Mutational analysis of a nanobody designed against a DUF4288 protein

The target is a DUF4288 domain-containing protein from Gammaproteobacteria.

Target sequence: MLGLVKGNDQTIGFVYYCLLCGVINMDEVNRWAEKVIGENEVSDLPDYIFDLIDFKGEVTELRRLIGLFPSWECTKAQDRAVCGIAVKRGEKLSQDDVSFNEEQALEALKKHPEIEKLFRETFPFIDL

Starting nanobody, numbered sequentially along the chain: EVQLVESGGGLVQAGGSLRLSCVASGIPINKFKTAWYRQPPGNERDWVATIRFGDTSYADSVKGRFTVSRDNAKNTLYLQMNSLEPEDTATYYCWDKLALIWGQGTLVTVSS

In silico complex, binder last:
Amino acid sequence: MLGLVKGNDQTIGFVYYCLLCGVINMDEVNRWAEKVIGENEVSDLPDYIFDLIDFKGEVTELRRLIGLFPSWECTKAQDRAVCGIAVKRGEKLSQDDVSFNEEQALEALKKHPEIEKLFRETFPFIDL
Amino acid sequence: EVQLVESGGGLVQAGGSLRLSCVASGIPINKFKTAWYRQPPGNERDWVATIRFGDTSYADSVKGRFTVSRDNAKNTLYLQMNSLEPEDTATYYCWDKLALIWGQGTLVTVSS
Repeated sequence: MLGLVKGNDQTIGFVYYCLLCGVINMDEVNRWAEKVIGENEVSDLPDYIFDLIDFKGEVTELRRLIGLFPSWECTKAQDRAVCGIAVKRGEKLSQDDVSFNEEQALEALKKHPEIEKLFRETFPFIDL
Repeated sequence: EVQLVESGGGLVQAGGSLRLSCVASGIPINKFKTAWYRQPPGNERDWVATIRFGDTSYADSVKGRFTVSRDNAKNTLYLQMNSLEPEDTATYYCWDKLALIWGQGTLVTVSS
């Protein structure tokens, strides 16, 4: 189960969530799509995956290309842990986005090793 | 179709109160971050308040006077505005980060 389609979308949901949170950039979405294509039978993949390998448009265009509202269910603490990955990658958190600071995000990441594991499994080409 | 529709704006005397609503359709409002922004006449759009997983944050200029909340059953974001001042005069917009969409705005005018 790949998690790439309506009704079973947790993988594309996590990728989209990471993009929205600034944890990854569009080039890393492109590379993730290449990984997915290389690891799976073509017949098992939704069409949009093939369009993602060289997509350079805006994030709003990306959502329309995917053809669904991808969602990744997480707790409040897991959301903070994802922000902790962004901090580890050199991003700054802003007041208009989150109510917590970088130290709190990093602490949440330490407490939620399943989030770091998911990130490393999803984006093995990123040196975290 | 995904939409955000603000309402509740109007003319109010300084010191008064208003409650703004933002009704979402086509997307659940509680899945990520939603926020209020405002654009005073002739000025840029400024951040007002954010709600994310039940946590709230506020611009310094509105702390203690404004309260953001969500009603998940009604798929609605609220902004309770108390002790209004003429400087609060602006068009108020709601923003959903998951869908990357703005509402059309609702005008608040605070008279002295």

All structures and binding effects described here are computed, and only experiment could confirm them.

The first mutant, K33->Q/L98->W, improves predicted binding and becomes the incumbent. In CDR1, Q33 trades the lysine's salt bridge with target D97 for a hydrogen bond and lets go of the target D96 backbone. In CDR3, the leucine touched only target Y16, whereas W98 also reaches Y17, L20, P70 and S71 and hydrogen-bonds to the P70 backbone. Broader burial of this largely nonpolar patch may help, but the two mutations cannot be credited separately.

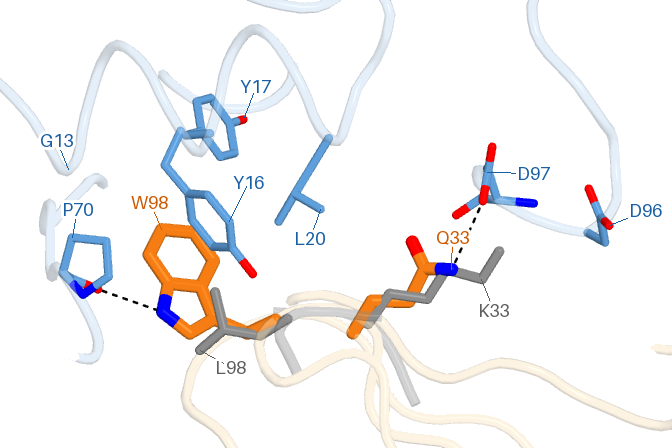
K33->Q/L98->W near target Y16, Y17, L20, P70, D96 and D97, with old side chains gray, new ones orange and target residues blue. Only one of the repeated predictions is pictured each time, with dashes for its possible hydrogen bonds; the text follows the consensus of the predictions, so the two can differ.

With F32->I/F53->V, predicted binding is greatly reduced. I32 keeps the phenylalanine's contacts with target Y17 and C21. In CDR2, however, F53 lay along target C74, T75, K76 and D79, and the short valine reaches only D79. That lost coverage is a plausible cause, although removing the ring at 32 may also matter.

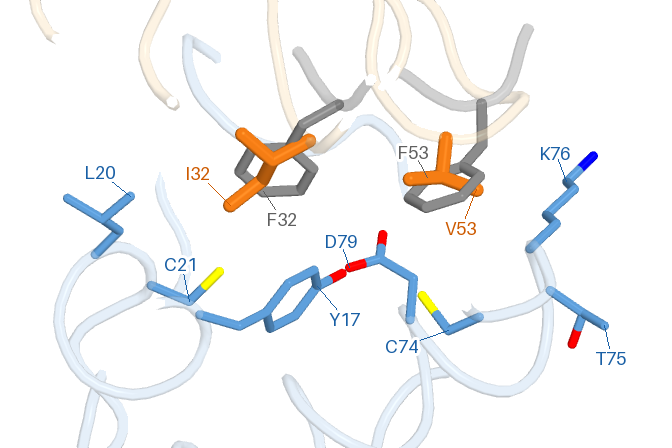
F32->I/F53->V beside target Y17, C21, C74, T75, K76 and D79.

D55->E leaves predicted binding essentially unchanged, and the incumbent stays. Like the aspartate, this CDR2 glutamate forms salt bridges with target K76 and R80 and a hydrogen bond with S99. The extra methylene rests against K76 to no evident advantage.

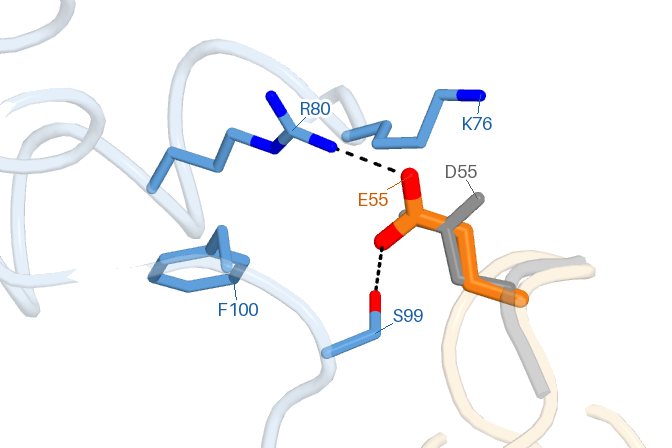
D55->E with target K76, R80 and S99.

The calculation disfavors T50->S/F53->E. Serine preserves the threonine's hydrogen bond from CDR2 to the target D96 backbone. E53 loses target C74 and T75 and places a carboxylate near both K76 and the acidic D79. Poorer coverage and charge repulsion could each contribute, though the serine's share is unresolved.

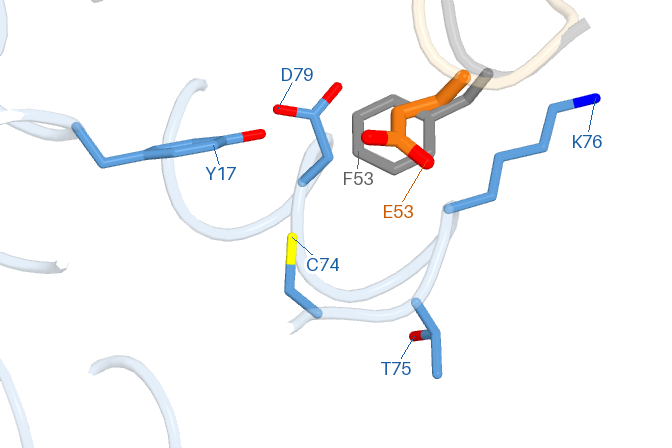
F53->E among target C74, T75, K76 and D79.

W98->G makes the nanobody less likely to bind, by the model. The backbone hydrogen bond to target Y16 survives, but the side-chain contacts with Y16, Y17, L20, P70 and S71 all disappear. This position appears to need a side chain to cover the target, and glycine may also loosen CDR3.

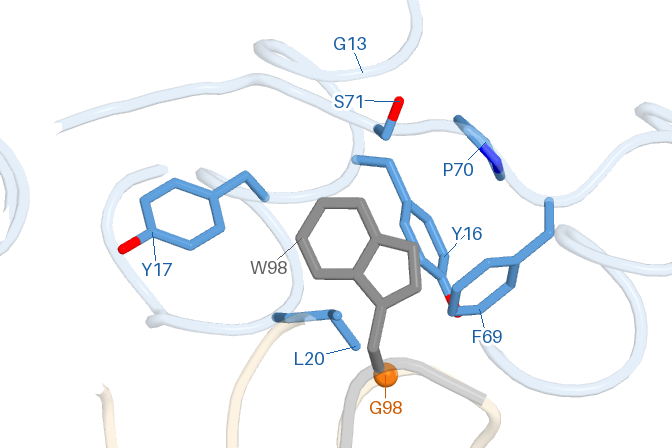
W98->G facing target Y16, Y17, L20, P70 and S71.

For F53->K, the prediction is about level with the incumbent, which is retained. Lysine gives up target T75, but stays against K76 and D79, touches Y17 and hydrogen-bonds to the C74 backbone. A ring is therefore not essential, perhaps because a long aliphatic chain with a polar tip can span the same surface.

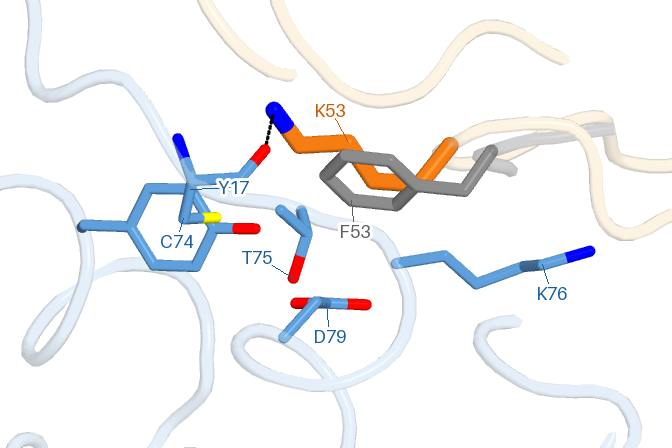
F53->K with target Y17, C74, K76 and D79.

Predicted binding falls with D55->W/A99->L. Tryptophan replaces the salt bridges to target K76 and R80, and the hydrogen bond to S99, with contacts against target K76, D79 and F100. In CDR3, L99 keeps the alanine's interactions and adds contact with the side of target R63. Binder K31 also loses its salt bridge to target E73. Either added bulk could be the liability, as could the lost charge.

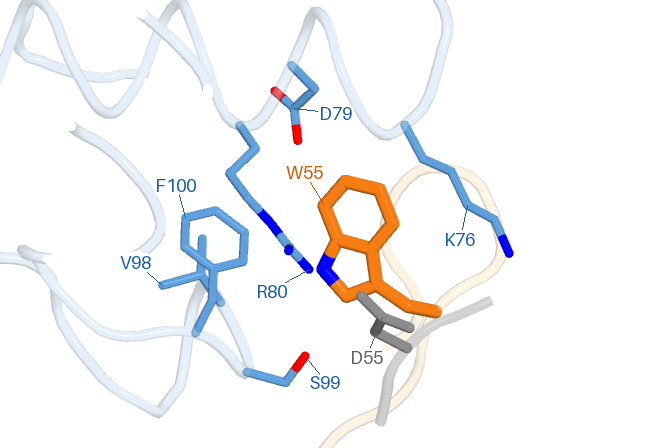
D55->W near target K76, D79, R80, S99 and F100.

I29->S/L100->Y is favored by the calculation and becomes the incumbent. Neither isoleucine nor serine at CDR1 position 29 touches the target consistently, and Y100 in CDR3 meets the same helical target residues as leucine did: L20, V59 and T60. Elsewhere, binder P28 gains contact with target F69, and binder Q33 and T50 engage target D96 more closely. The mutated residues' own contacts do not explain the gain, which may reflect a small repositioning.

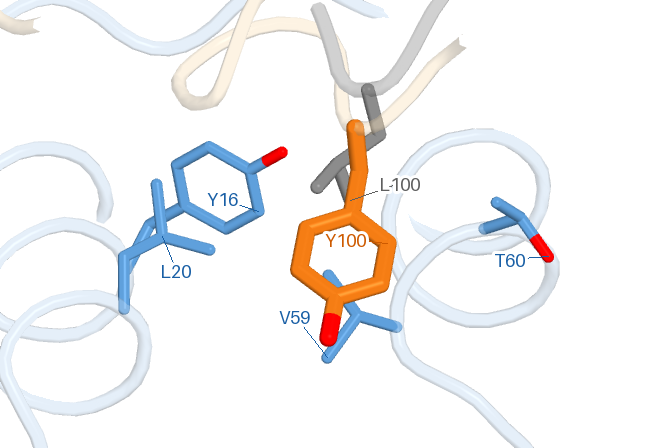
L100->Y against target L20, V59 and T60.

The model rates F53->I/Y100->F as less likely to bind. Binder F100 retains the tyrosine's contacts, whereas I53 keeps target K76 and D79 but falls short of C74 and T75. Hydrogen bonds from binder Y37 and R52 to target D96 and D97, respectively, are also lost. The branched isoleucine is the more obvious suspect, since hydrophobicity alone may not make up for reach.

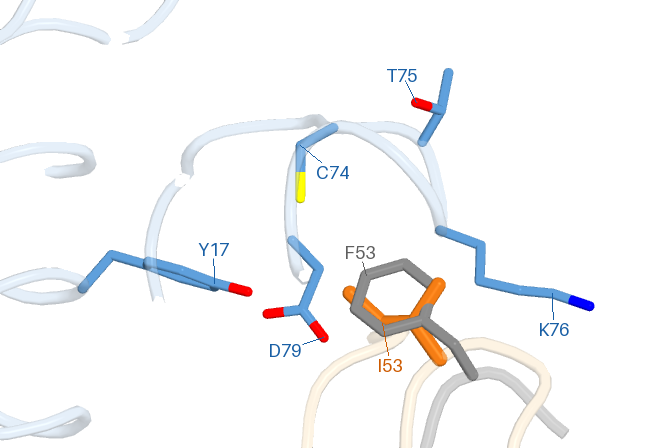
F53->I beside target C74, T75, K76 and D79.

R52->I/F53->L sharply reduces predicted binding. In CDR2, R52 formed salt bridges with target D79 and D97, hydrogen-bonded to the D97 backbone and lay against V98. Isoleucine merely touches D97. L53 gains a backbone hydrogen bond to target K76 but loses C74 and T75, and binder F32 leaves target Y17 and C21. Removing the charge between two aspartates is probably costly, though the mutations are confounded.

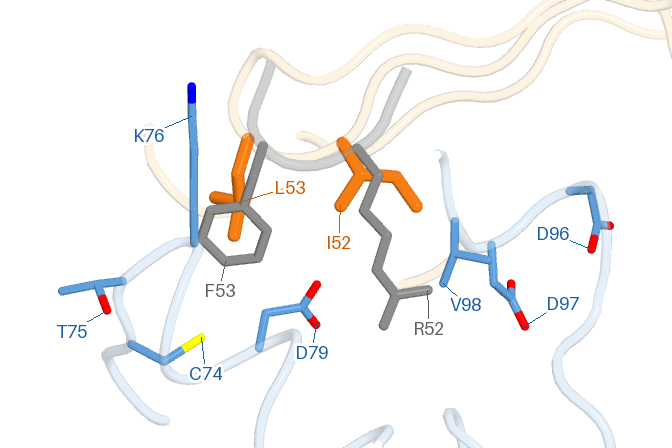
R52->I/F53->L with target C74, T75, K76, D79, D97 and V98.

R52->S/S57->D is strongly disfavored by the calculation. S52 makes no lasting target contact, while D57, also in CDR2, exchanges a hydrogen bond to the target Q95 backbone for one to S99. Binder K97 picks up a salt bridge with target D79, evidently without making up the loss. Together the mutations remove a positive charge and add a negative one near an acidic loop, which probably worsens the electrostatic match.

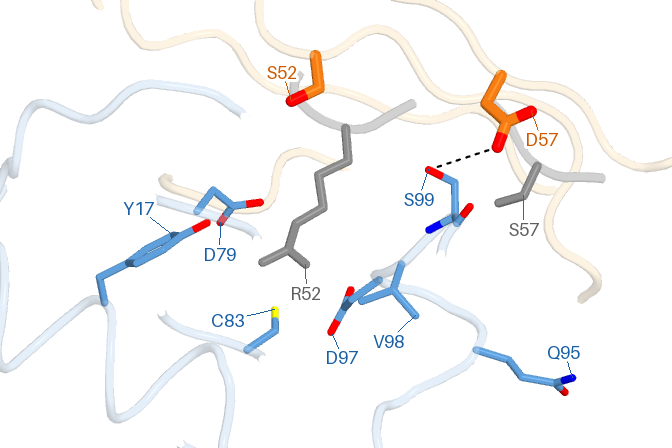
R52->S/S57->D near target D79, Q95, D97, V98 and S99.

Y100->F alone has no appreciable effect on predicted binding, so tyrosine is kept. Phenylalanine remains against target V59 and T60, though it loses L20. The hydroxyl thus seems dispensable, which points to isoleucine as the main liability in F53->I/Y100->F.

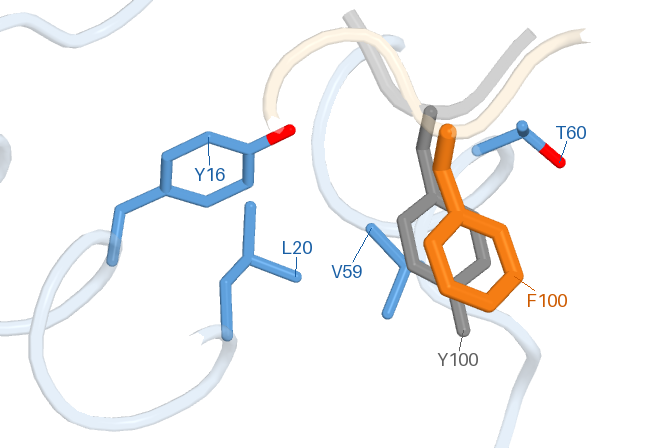
Y100->F with target L20, V59 and T60.

After F53->Y, predicted binding is much the same, and the incumbent stands. Tyrosine loses target T75 but covers C74, K76 and D79, and its hydroxyl finds no steady partner. The tolerated residues here, phenylalanine, lysine and tyrosine, all reach C74, whereas valine, glutamate, isoleucine and leucine do not.

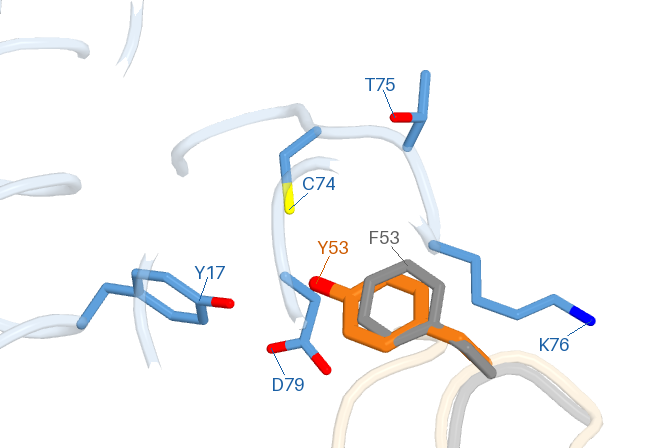
F53->Y along target C74, T75, K76 and D79.

A99->Y lowers predicted binding. Like alanine, tyrosine touches target F69 and hydrogen-bonds through its backbone to R63, so the ring gains no new partner. Meanwhile, binder Q33 and T50 lose interactions with target D96, and binder R52 loses its salt bridge to target D97. Bulk at 99 may shift the nanobody on the target, an inference consistent with the leucine-containing mutant.

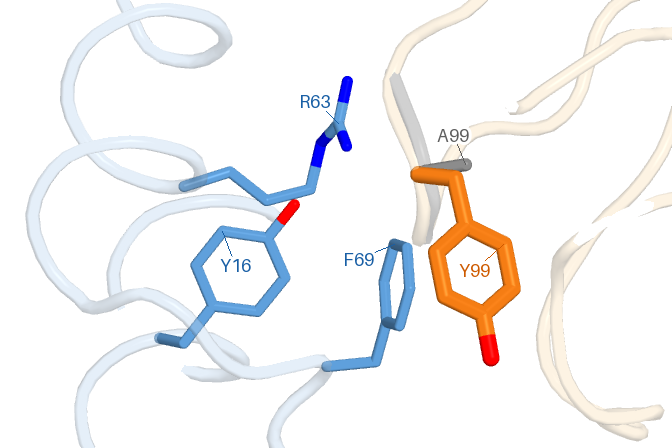
A99->Y beside target Y16, R63 and F69.

With W98->F, the nanobody is more likely to bind, by the model, and this mutant becomes the incumbent. Phenylalanine keeps the backbone hydrogen bond to target Y16 and the contacts with Y16 and F69, but gives up Y17, L20 and P70, including the hydrogen bond to the P70 backbone. A smaller footprint does not itself explain the improvement. Possibly the smaller ring fits more comfortably while still providing cover that glycine cannot.

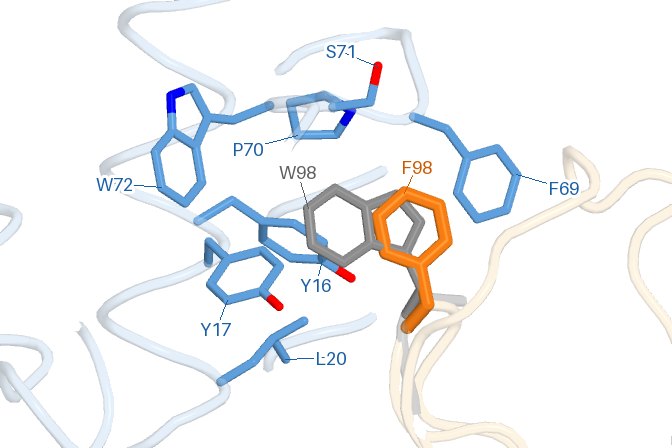
W98->F among target Y16, Y17, L20, F69 and P70.

Predicted binding is about equal for D55->S, and aspartate is retained. A hydrogen bond to target K76 replaces the salt bridges with K76 and R80. Those ion pairs apparently contribute little net benefit, so lost charge alone is unlikely to explain the result for D55->W/A99->L.

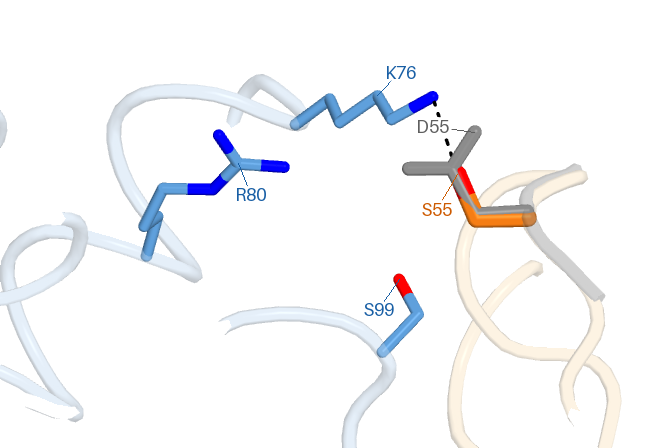
D55->S with target K76 and R80.

R52->N reduces predicted binding. Asparagine only grazes target D79, forfeiting the arginine's salt bridges with D79 and D97 and its other interactions with D97 and V98. This single mutation isolates the value of arginine and, in keeping with the isoleucine and serine mutants, suggests that the site needs length and positive charge.

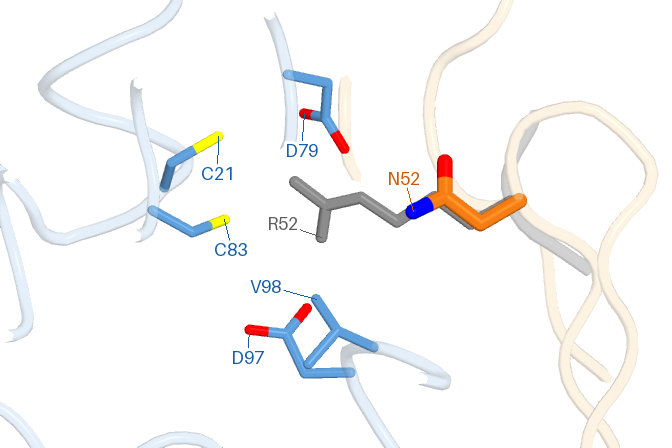
R52->N near target D79, D97 and V98.

P28->W/Y100->D brings a large drop in predicted binding. In CDR1, tryptophan loses the proline's contact with target F69 and finds no stable replacement. D100 keeps target V59 but loses L20, and binder F32 moves from target Y17, L20 and C21 to F69. A carboxylate probably suits this nonpolar patch poorly, although disturbance of CDR1 could matter as much.

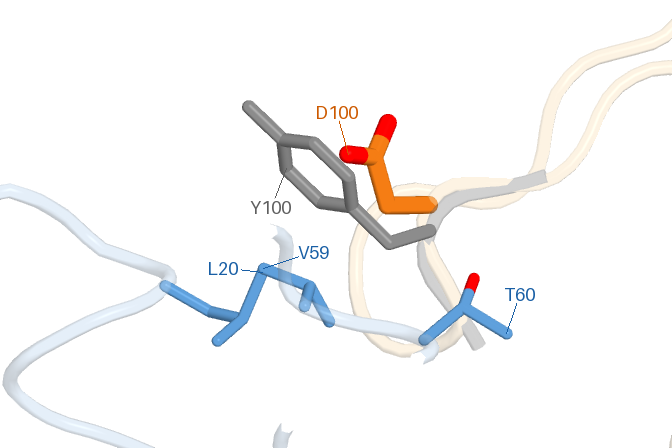
Y100->D facing target L20, V59 and T60.

The best design carries I29->S/K33->Q/L98->F/L100->Y relative to the start. Its predicted binding is greatly improved, and its interface is modelled with confidence.

Final sequence: EVQLVESGGGLVQAGGSLRLSCVASGIPSNKFQTAWYRQPPGNERDWVATIRFGDTSYADSVKGRFTVSRDNAKNTLYLQMNSLEPEDTATYYCWDKFAYIWGQGTLVTVSS

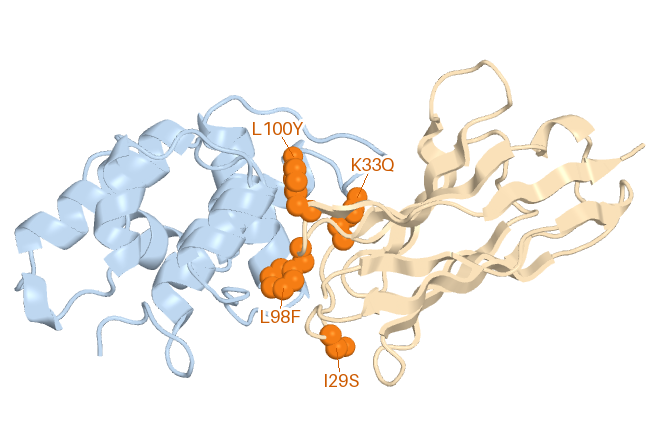
The final complex, with the target pale blue, the binder pale orange and side chains that differ from the start as orange spheres.

The predictions favor a binder that covers the target's nonpolar surface while engaging its acidic residues. The clearest preferences are arginine at binder position 52, bridging target D79 and D97, and phenylalanine at 98, against target Y16 and F69. Position 53 favors a side chain that spans target C74 to D79, whether phenylalanine, tyrosine or lysine. Tyrosine or phenylalanine suits 100 near target V59, and alanine suits 99. Position 55 accepts aspartate, glutamate or serine. In the best design, binder P28 and F32 add nonpolar contact, while binder Q33, Y37, T50 and K97 form polar interactions with target D96 and D97, although their individual contributions are not isolated.

The calculations argue against replacing R52, removing the side chain at 98 or adding bulk at 99. With less certainty, because the evidence comes from paired mutations, they also disfavor branched or acidic residues at 53, tryptophan at 28 or 55, and aspartate at 100.